Scientist: The target is the RRM domain of the serine/arginine (SR)-type shuttling mRNA binding protein HRB1 from Saccharomyces cerevisiae.

Target sequence: HEVIVKNLPASVNWQALKDIFKECGNVAHADVELDGDGVSTGSGTVSFYDIKDLHRAIEKYNGYSIEGNVLDVKSKES

Starting minibinder sequence: MLSMEEKREAARLFVREVARARGRERRAFAALAREAEAFLAGAEYPNYTPEEYLDNLLYQLVNQYKRLRRRAGVEVRDPRLARLMDRFAREHGL

The predicted pose of the binder on its target:
Amino acid sequence: HEVIVKNLPASVNWQALKDIFKECGNVAHADVELDGDGVSTGSGTVSFYDIKDLHRAIEKYNGYSIEGNVLDVKSKES
Amino acid sequence: MLSMEEKREAARLFVREVARARGRERRAFAALAREAEAFLAGAEYPNYTPEEYLDNLLYQLVNQYKRLRRRAGVEVRDPRLARLMDRFAREHGL
Repeated sequence: HEVIVKNLPASVNWQALKDIFKECGNVAHADVELDGDGVSTGSGTVSFYDIKDLHRAIEKYNGYSIEGNVLDVKSKES
Repeated sequence: MLSMEEKREAARLFVREVARARGRERRAFAALAREAEAFLAGAEYPNYTPEEYLDNLLYQLVNQYKRLRRRAGVEVRDPRLARLMDRFAREHGL
């Protein structure tokens, strides 16, 4: 049960990403994608144990602004 | 399932692997290596147990190696680290 999060500020590492989404439920893992130079691409994933927490996360954080960046939060499912 | 000691050993081997790397490989893993070093040195994280933190760190490590293997052919050189990472990945569906 994963969401893809885009447009993350560079200040948001995997710990911050996990902390933010813990408000929605029990977070299993958070991953911030790093490029070949080890720099955040602004994309990440957050996995939940419970699908209800995934839906809550999308509802709460899609369109939410962090440091002027408006987040894009969607289910990883195509 | 990897024990806590096996996960810590993977972190130690990873730090060693990055310390021996140069150029793009070193840059690609530098941030994760710094986090692993801090954890091994006893850093505390108020919102995480050591197990939770280490699991997420290893999760990130496995994913970064997958990305670099695809893009640049970077492989884990230490067979002990490779074995531990492979076991971790299988256990977590990576």

Colleague: Every structure and binding outcome we discuss is a computational prediction, not a measurement.

Scientist: What does the binder swap p.Tyr48Arg do?

Colleague: It ranks worse than the starting design, which remains the parent sequence. From a binder loop, Tyr48 rests against target Lys18 and Asp19 and hydrogen bonds to Asp19 and the backbone of Gln15. The variant has no reliable pose, but losing the ring and bringing a positive charge near target Lys18 may both count against it.

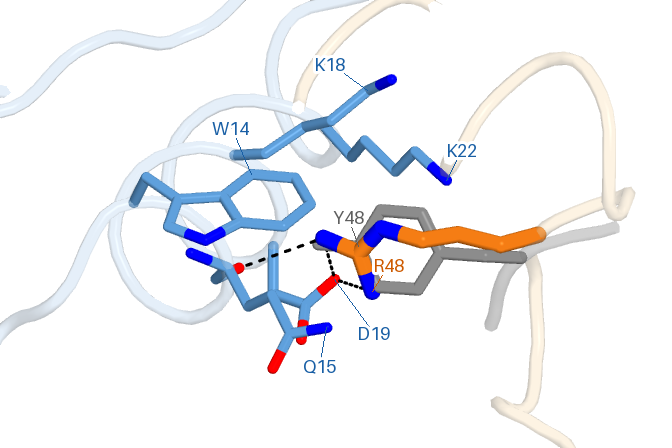
The p.Tyr48Arg swap, with the old side chain in gray, the new one in orange, and target Trp14, Gln15, Lys18, Asp19 and Lys22 in blue. In every panel, a dashed line is a polar contact in that particular model; the description keeps to bonds found in a majority of the models.

Scientist: And p.Tyr48Phe at the same position?

Colleague: Predicted binding is greatly improved, and this becomes the parent sequence. Phe48 gives up tyrosine's hydrogen bonds but lies against target Trp14, Gln15, Lys18 and Asp19. Nearby, binder Glu52 gains packing and a salt bridge with target Lys18, and binder Asn47 settles against target Asp19. The site seems to prefer a plain aromatic ring, which can cover the carbon portions of even polar side chains without having to accommodate a hydroxyl.

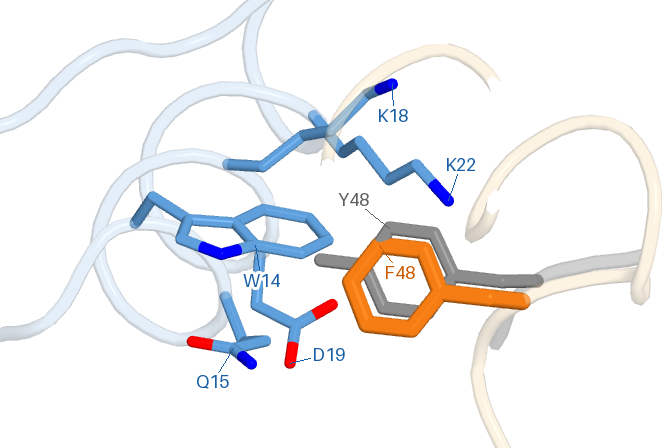
Binder p.Tyr48Phe beside target Trp14, Gln15, Lys18, Asp19 and Lys22.

Scientist: How does p.Arg67Tyr fare in the binder's third helix?

Colleague: It scores far below the parent sequence. Arg67 forms a salt bridge with target Asp31 and lies along Glu33. With tyrosine, the binder cannot be placed with confidence, probably because a rigid, neutral ring is a poor substitute for a flexible positive side chain at this acidic patch.

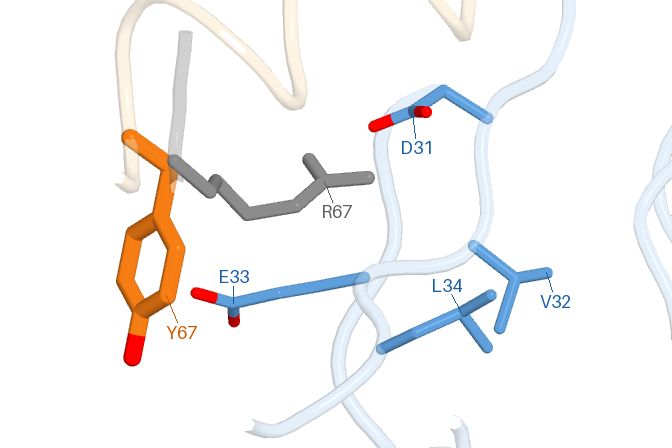
Binder p.Arg67Tyr with target Asp31, Val32, Glu33 and Leu34.

Scientist: What about p.Asn56Phe, in the same helix?

Colleague: The predicted effect is strongly negative. Asn56 fits against target Trp14 and His29 while hydrogen bonding to Lys18 and the backbone of Ala30. The variant yields no dependable pose. A phenyl ring cannot make those bonds, and it may also be too bulky for the space.

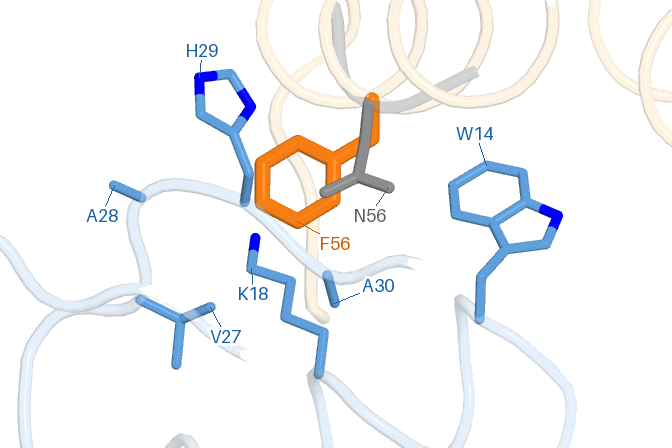
Binder p.Asn56Phe among target Trp14, Lys18, His29 and Ala30.

Scientist: And p.Asn56Gln?

Colleague: That also ranks far worse, so Asn56 stays. Glutamine keeps the amide and adds just one methylene, yet the pose is again uncertain. Taken together, the swaps suggest that polarity is not enough: the amide needs asparagine's exact reach to meet target Lys18 and the Ala30 backbone.

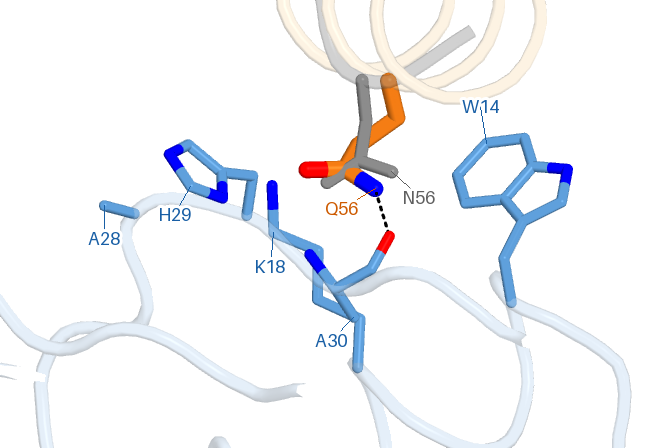
Binder p.Asn56Gln among target Trp14, Lys18, Ala28, His29 and Ala30.

Scientist: What happens with p.Arg24Asp in the binder's second helix?

Colleague: Predicted binding is sharply reduced. Arg24 leans on Gly36 in a target loop and forms a salt bridge with neighboring Asp37. There is no trustworthy pose for the variant, but aspartate would put one negative charge near another, so repulsion is a likely cause.

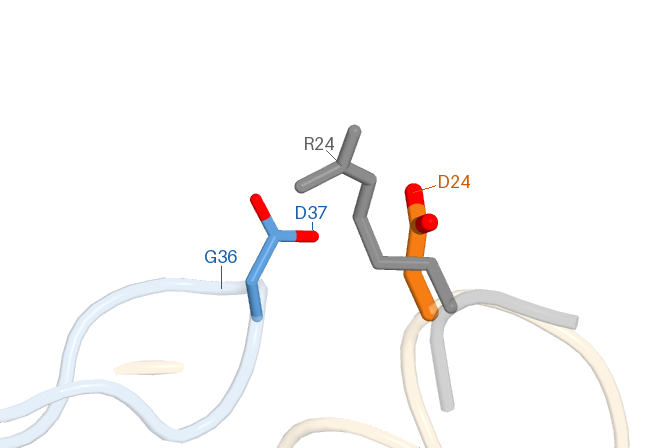
Binder p.Arg24Asp next to target Gly36 and Asp37.

Scientist: How does p.Glu35Gln compare?

Colleague: It scores far above the parent sequence and is carried forward alongside Phe48. In the binder's second helix, Glu35 hydrogen bonds to target Trp14. Gln35 keeps that bond, packs against the same residue and adds a hydrogen bond to target Gln15. Binder Gln64 also gains one to the backbone of target Leu34. An amide can both donate and accept hydrogen bonds and is easier to shield from water than a carboxylate, which plausibly suits these uncharged partners.

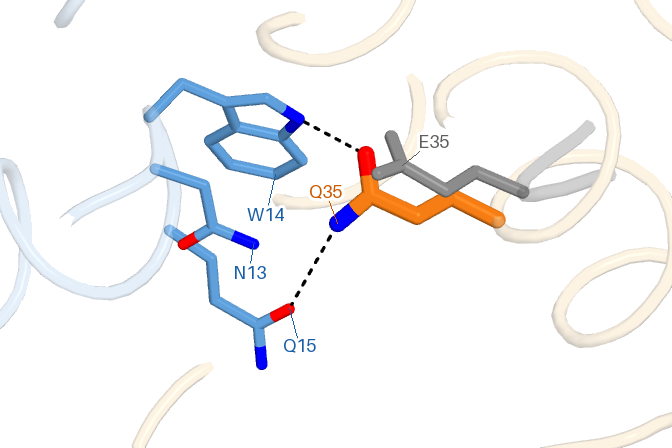
Binder p.Glu35Gln with target Asn13, Trp14 and Gln15.

Scientist: And p.Ala31Val, a turn away along that helix?

Colleague: The variant ranks worse, so alanine stays. Ala31 has no consistent target contact, and valine only grazes target Gly38. Meanwhile, binder Arg24 loses its salt bridge to target Asp37, and binder Gln35 loses its packing against target Trp14 and its hydrogen bond to Gln15. The branched side chain may shift how the helix sits, costing more than it adds.

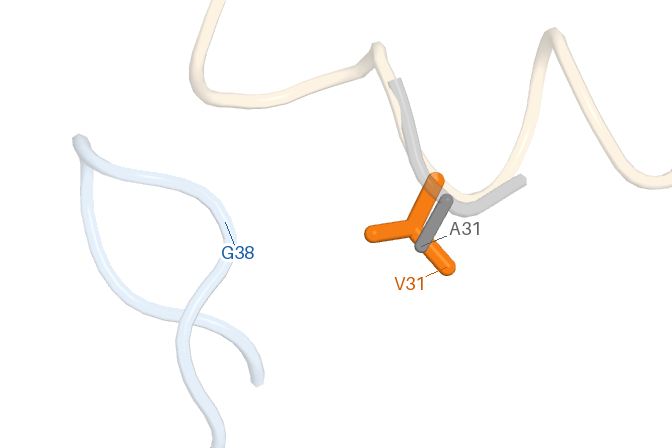
Binder p.Ala31Val near target Gly38.

Scientist: What does p.Gln60Val do in the third helix?

Colleague: The predicted effect is positive, and Val60 joins the parent sequence. Gln60 sits against target Trp14 and Asp31, hydrogen bonding to Asp31 and the Val32 backbone. Valine keeps the packing without those bonds. Binder Asn63 picks up a hydrogen bond to target Asp31, while binder Gln64 loses its bond to the backbone of target Leu34. My inference is that a compact hydrophobic group beside the tryptophan ring outweighs the lost bonds, since polar groups must shed water to form them.

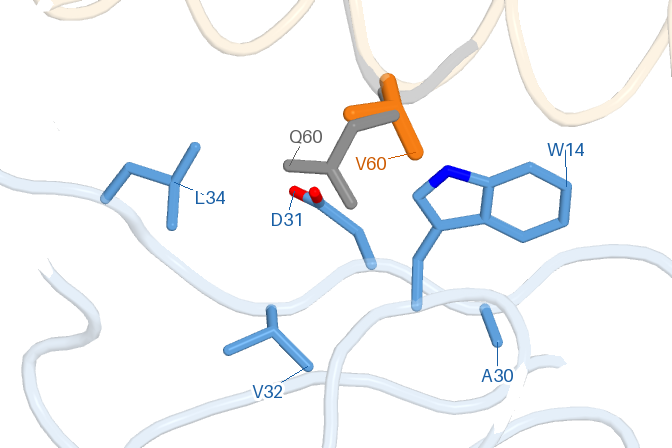
Binder p.Gln60Val facing target Trp14, Ala30, Asp31, Val32 and Leu34.

Scientist: Back at binder position 24, what about p.Arg24His?

Colleague: Predicted binding is essentially unchanged, and the parent sequence keeps arginine. Histidine only brushes target Gly36 and Asp37, and the salt bridge is gone. That bridge therefore looks dispensable, and the aspartate result more likely reflects the added negative charge than the missing arginine.

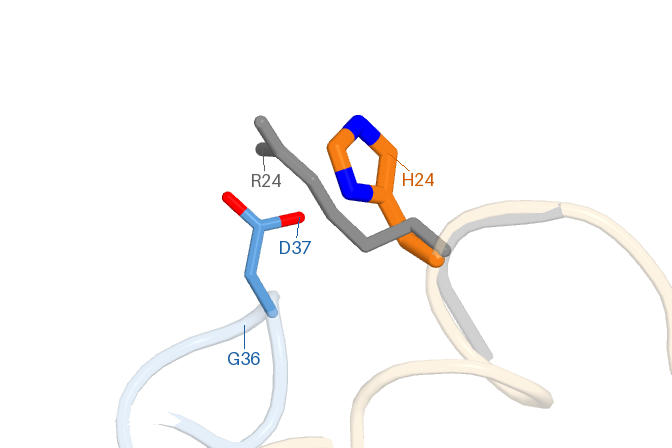
Binder p.Arg24His next to target Gly36 and Asp37.

Scientist: Where does p.Val76Ile rank?

Colleague: About level with the parent sequence, so it is not kept. Neither side chain makes a lasting target contact from this binder loop, and the extra methylene appears to give the interface nothing.

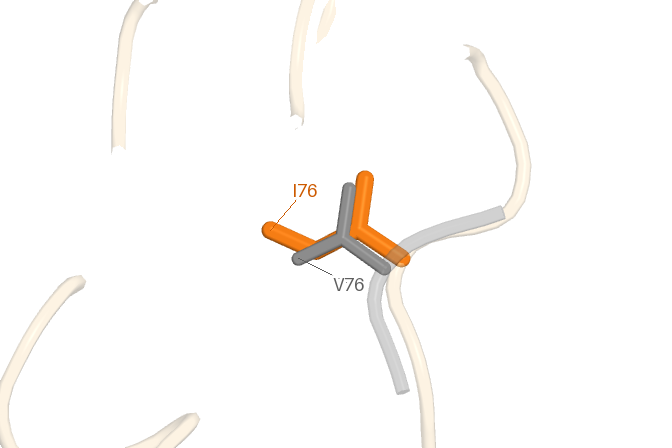
Binder p.Val76Ile, with no target residue close enough to show.

Scientist: What is the effect of p.Arg22Pro?

Colleague: The predicted effect is neutral, and Arg22 stays. Neither residue steadily engages the target, although binder Arg24 loses its packing against target Gly36 in the variant. Proline restricts the backbone, but this loop position seems able to accept it.

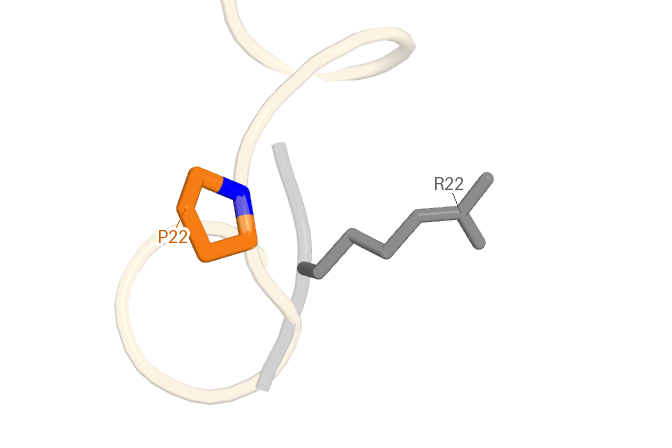
Binder p.Arg22Pro, with no target residue in drawing range.

Scientist: And p.Ala82Gln in the binder's fourth helix?

Colleague: It scores about the same and is not carried forward. Alanine has no regular contact with the target, and the longer, polar glutamine finds none either.

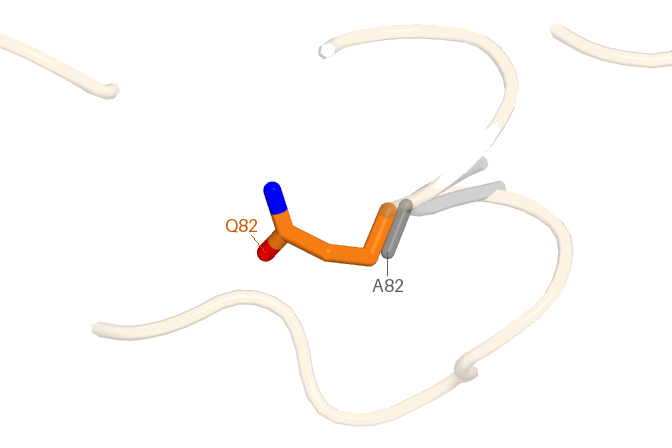
Binder p.Ala82Gln, with no target residue near enough to appear.

Scientist: How does p.Asn47Phe fare?

Colleague: It ranks far below the parent sequence. In the binder loop next to Phe48, Asn47 touches and hydrogen bonds to target Asp19, while its backbone bonds to target Lys22. The variant has no convincing pose. A large nonpolar ring would remove the side-chain bond and might displace the loop from these charged partners, so what suits position 48 need not suit its neighbor.

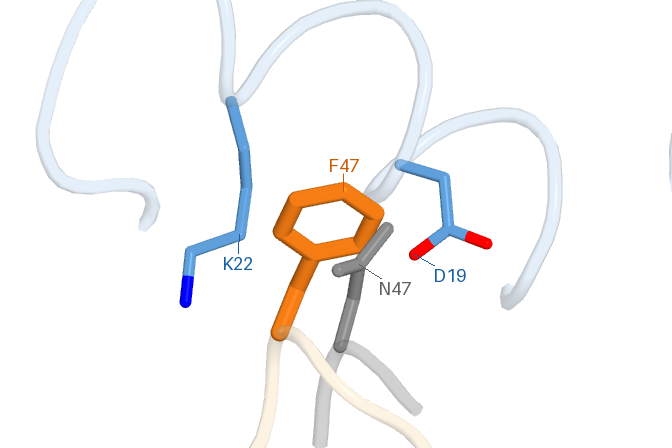
Binder p.Asn47Phe beside target Asp19 and Lys22.

Scientist: What about p.Arg77Leu?

Colleague: Predicted binding is about unchanged, and the parent sequence stands. This binder loop position makes no persistent target contact with either residue, which probably explains why removing its charge matters little.

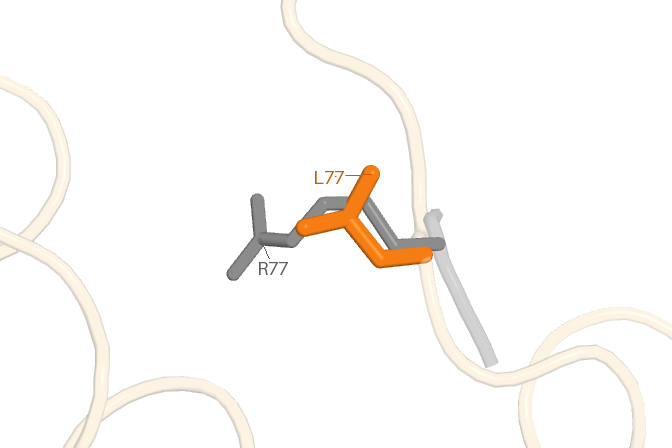
Binder p.Arg77Leu, with no target residue close enough to draw.

Scientist: What does p.Leu57Gly do?

Colleague: It has a large negative predicted effect. Leu57, in the binder's third helix, presses against target Trp14, and with glycine no reliable pose emerges. Glycine removes the hydrophobic side chain and also tends to destabilize helices, so lost packing, a looser helix or both could be responsible.

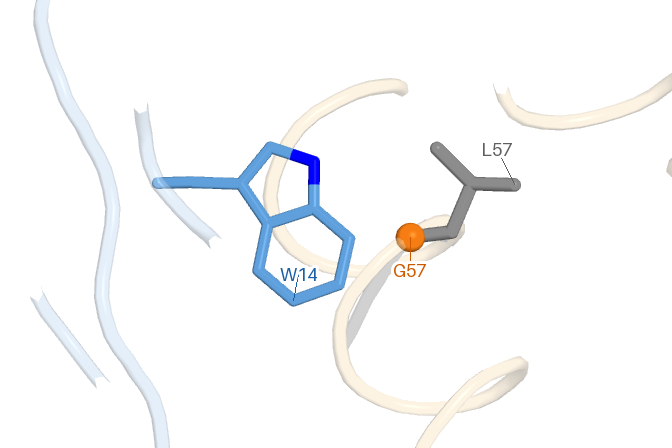
Binder p.Leu57Gly near target Trp14, with the variant overlaid on the earlier design's pose.

Scientist: And p.Val60Arg?

Colleague: That variant scores far below the parent sequence. Val60 nestles against target Trp14 and Asp31. Arginine could in principle pair with that aspartate, but the complex is too uncertain to show any contacts. Since glutamine is accommodated and valine ranks better, the site probably lacks room for a long, charged group.

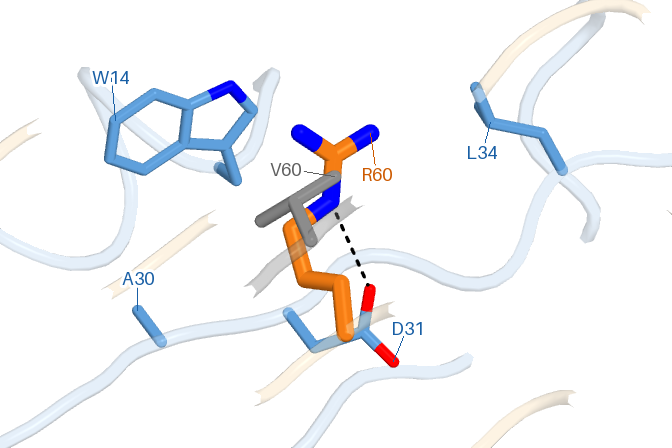
Binder p.Val60Arg facing target Trp14, Ala30, Asp31 and Leu34.

Scientist: Which design ranks best overall?

Colleague: The one combining p.Tyr48Phe, p.Glu35Gln and p.Gln60Val. It ranks far better than the start, and its interface is predicted with confidence.

Its sequence is: MLSMEEKREAARLFVREVARARGRERRAFAALARQAEAFLAGAEYPNFTPEEYLDNLLYVLVNQYKRLRRRAGVEVRDPRLARLMDRFAREHGL

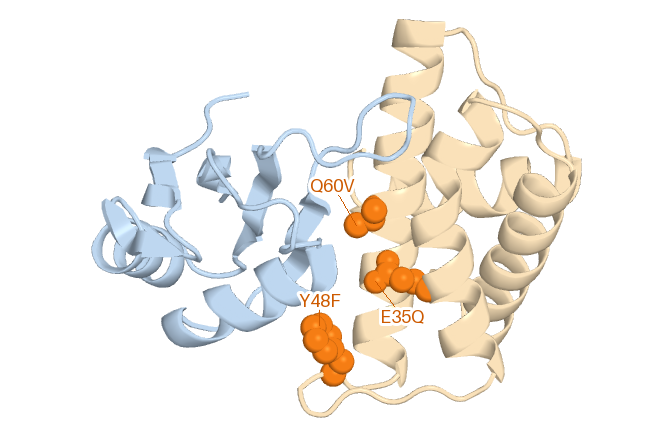
The whole final complex, with the target in pale blue, the binder in pale orange and the side chains that differ from the start as orange spheres.

Scientist: What does this target want from a binder?

Colleague: The predictions favor close-fitting, uncharged side chains around target Trp14 and Gln15. On the binder, that means an amide at 35, a plain aromatic ring at 48, leucine at 57 and a compact hydrophobic residue at 60. Binder Tyr53 also contacts both target residues, though no swap tests it.

Around that center, they favor well-matched polar groups: binder Asn56 for target Lys18 and the Ala30 backbone, binder Asn47 for target Asp19, and the binder's positive Arg67 for target Asp31 and Glu33. The modelled interface also pairs binder Glu52 with target Lys18 and Lys22, and binder Arg27 with target Asp37, though neither is varied. Binder position 24 accepts arginine or histidine.

The predictions disfavor, on the binder, a negative charge at 24, arginine at 48 or 60, aromatic rings at 47, 56 or 67, and glycine at 57. Even a little extra bulk at 31 or extra length at 56 ranks worse, while the swaps at 22, 76, 77 and 82, which have no steady hold on the target, leave predicted binding about where it is.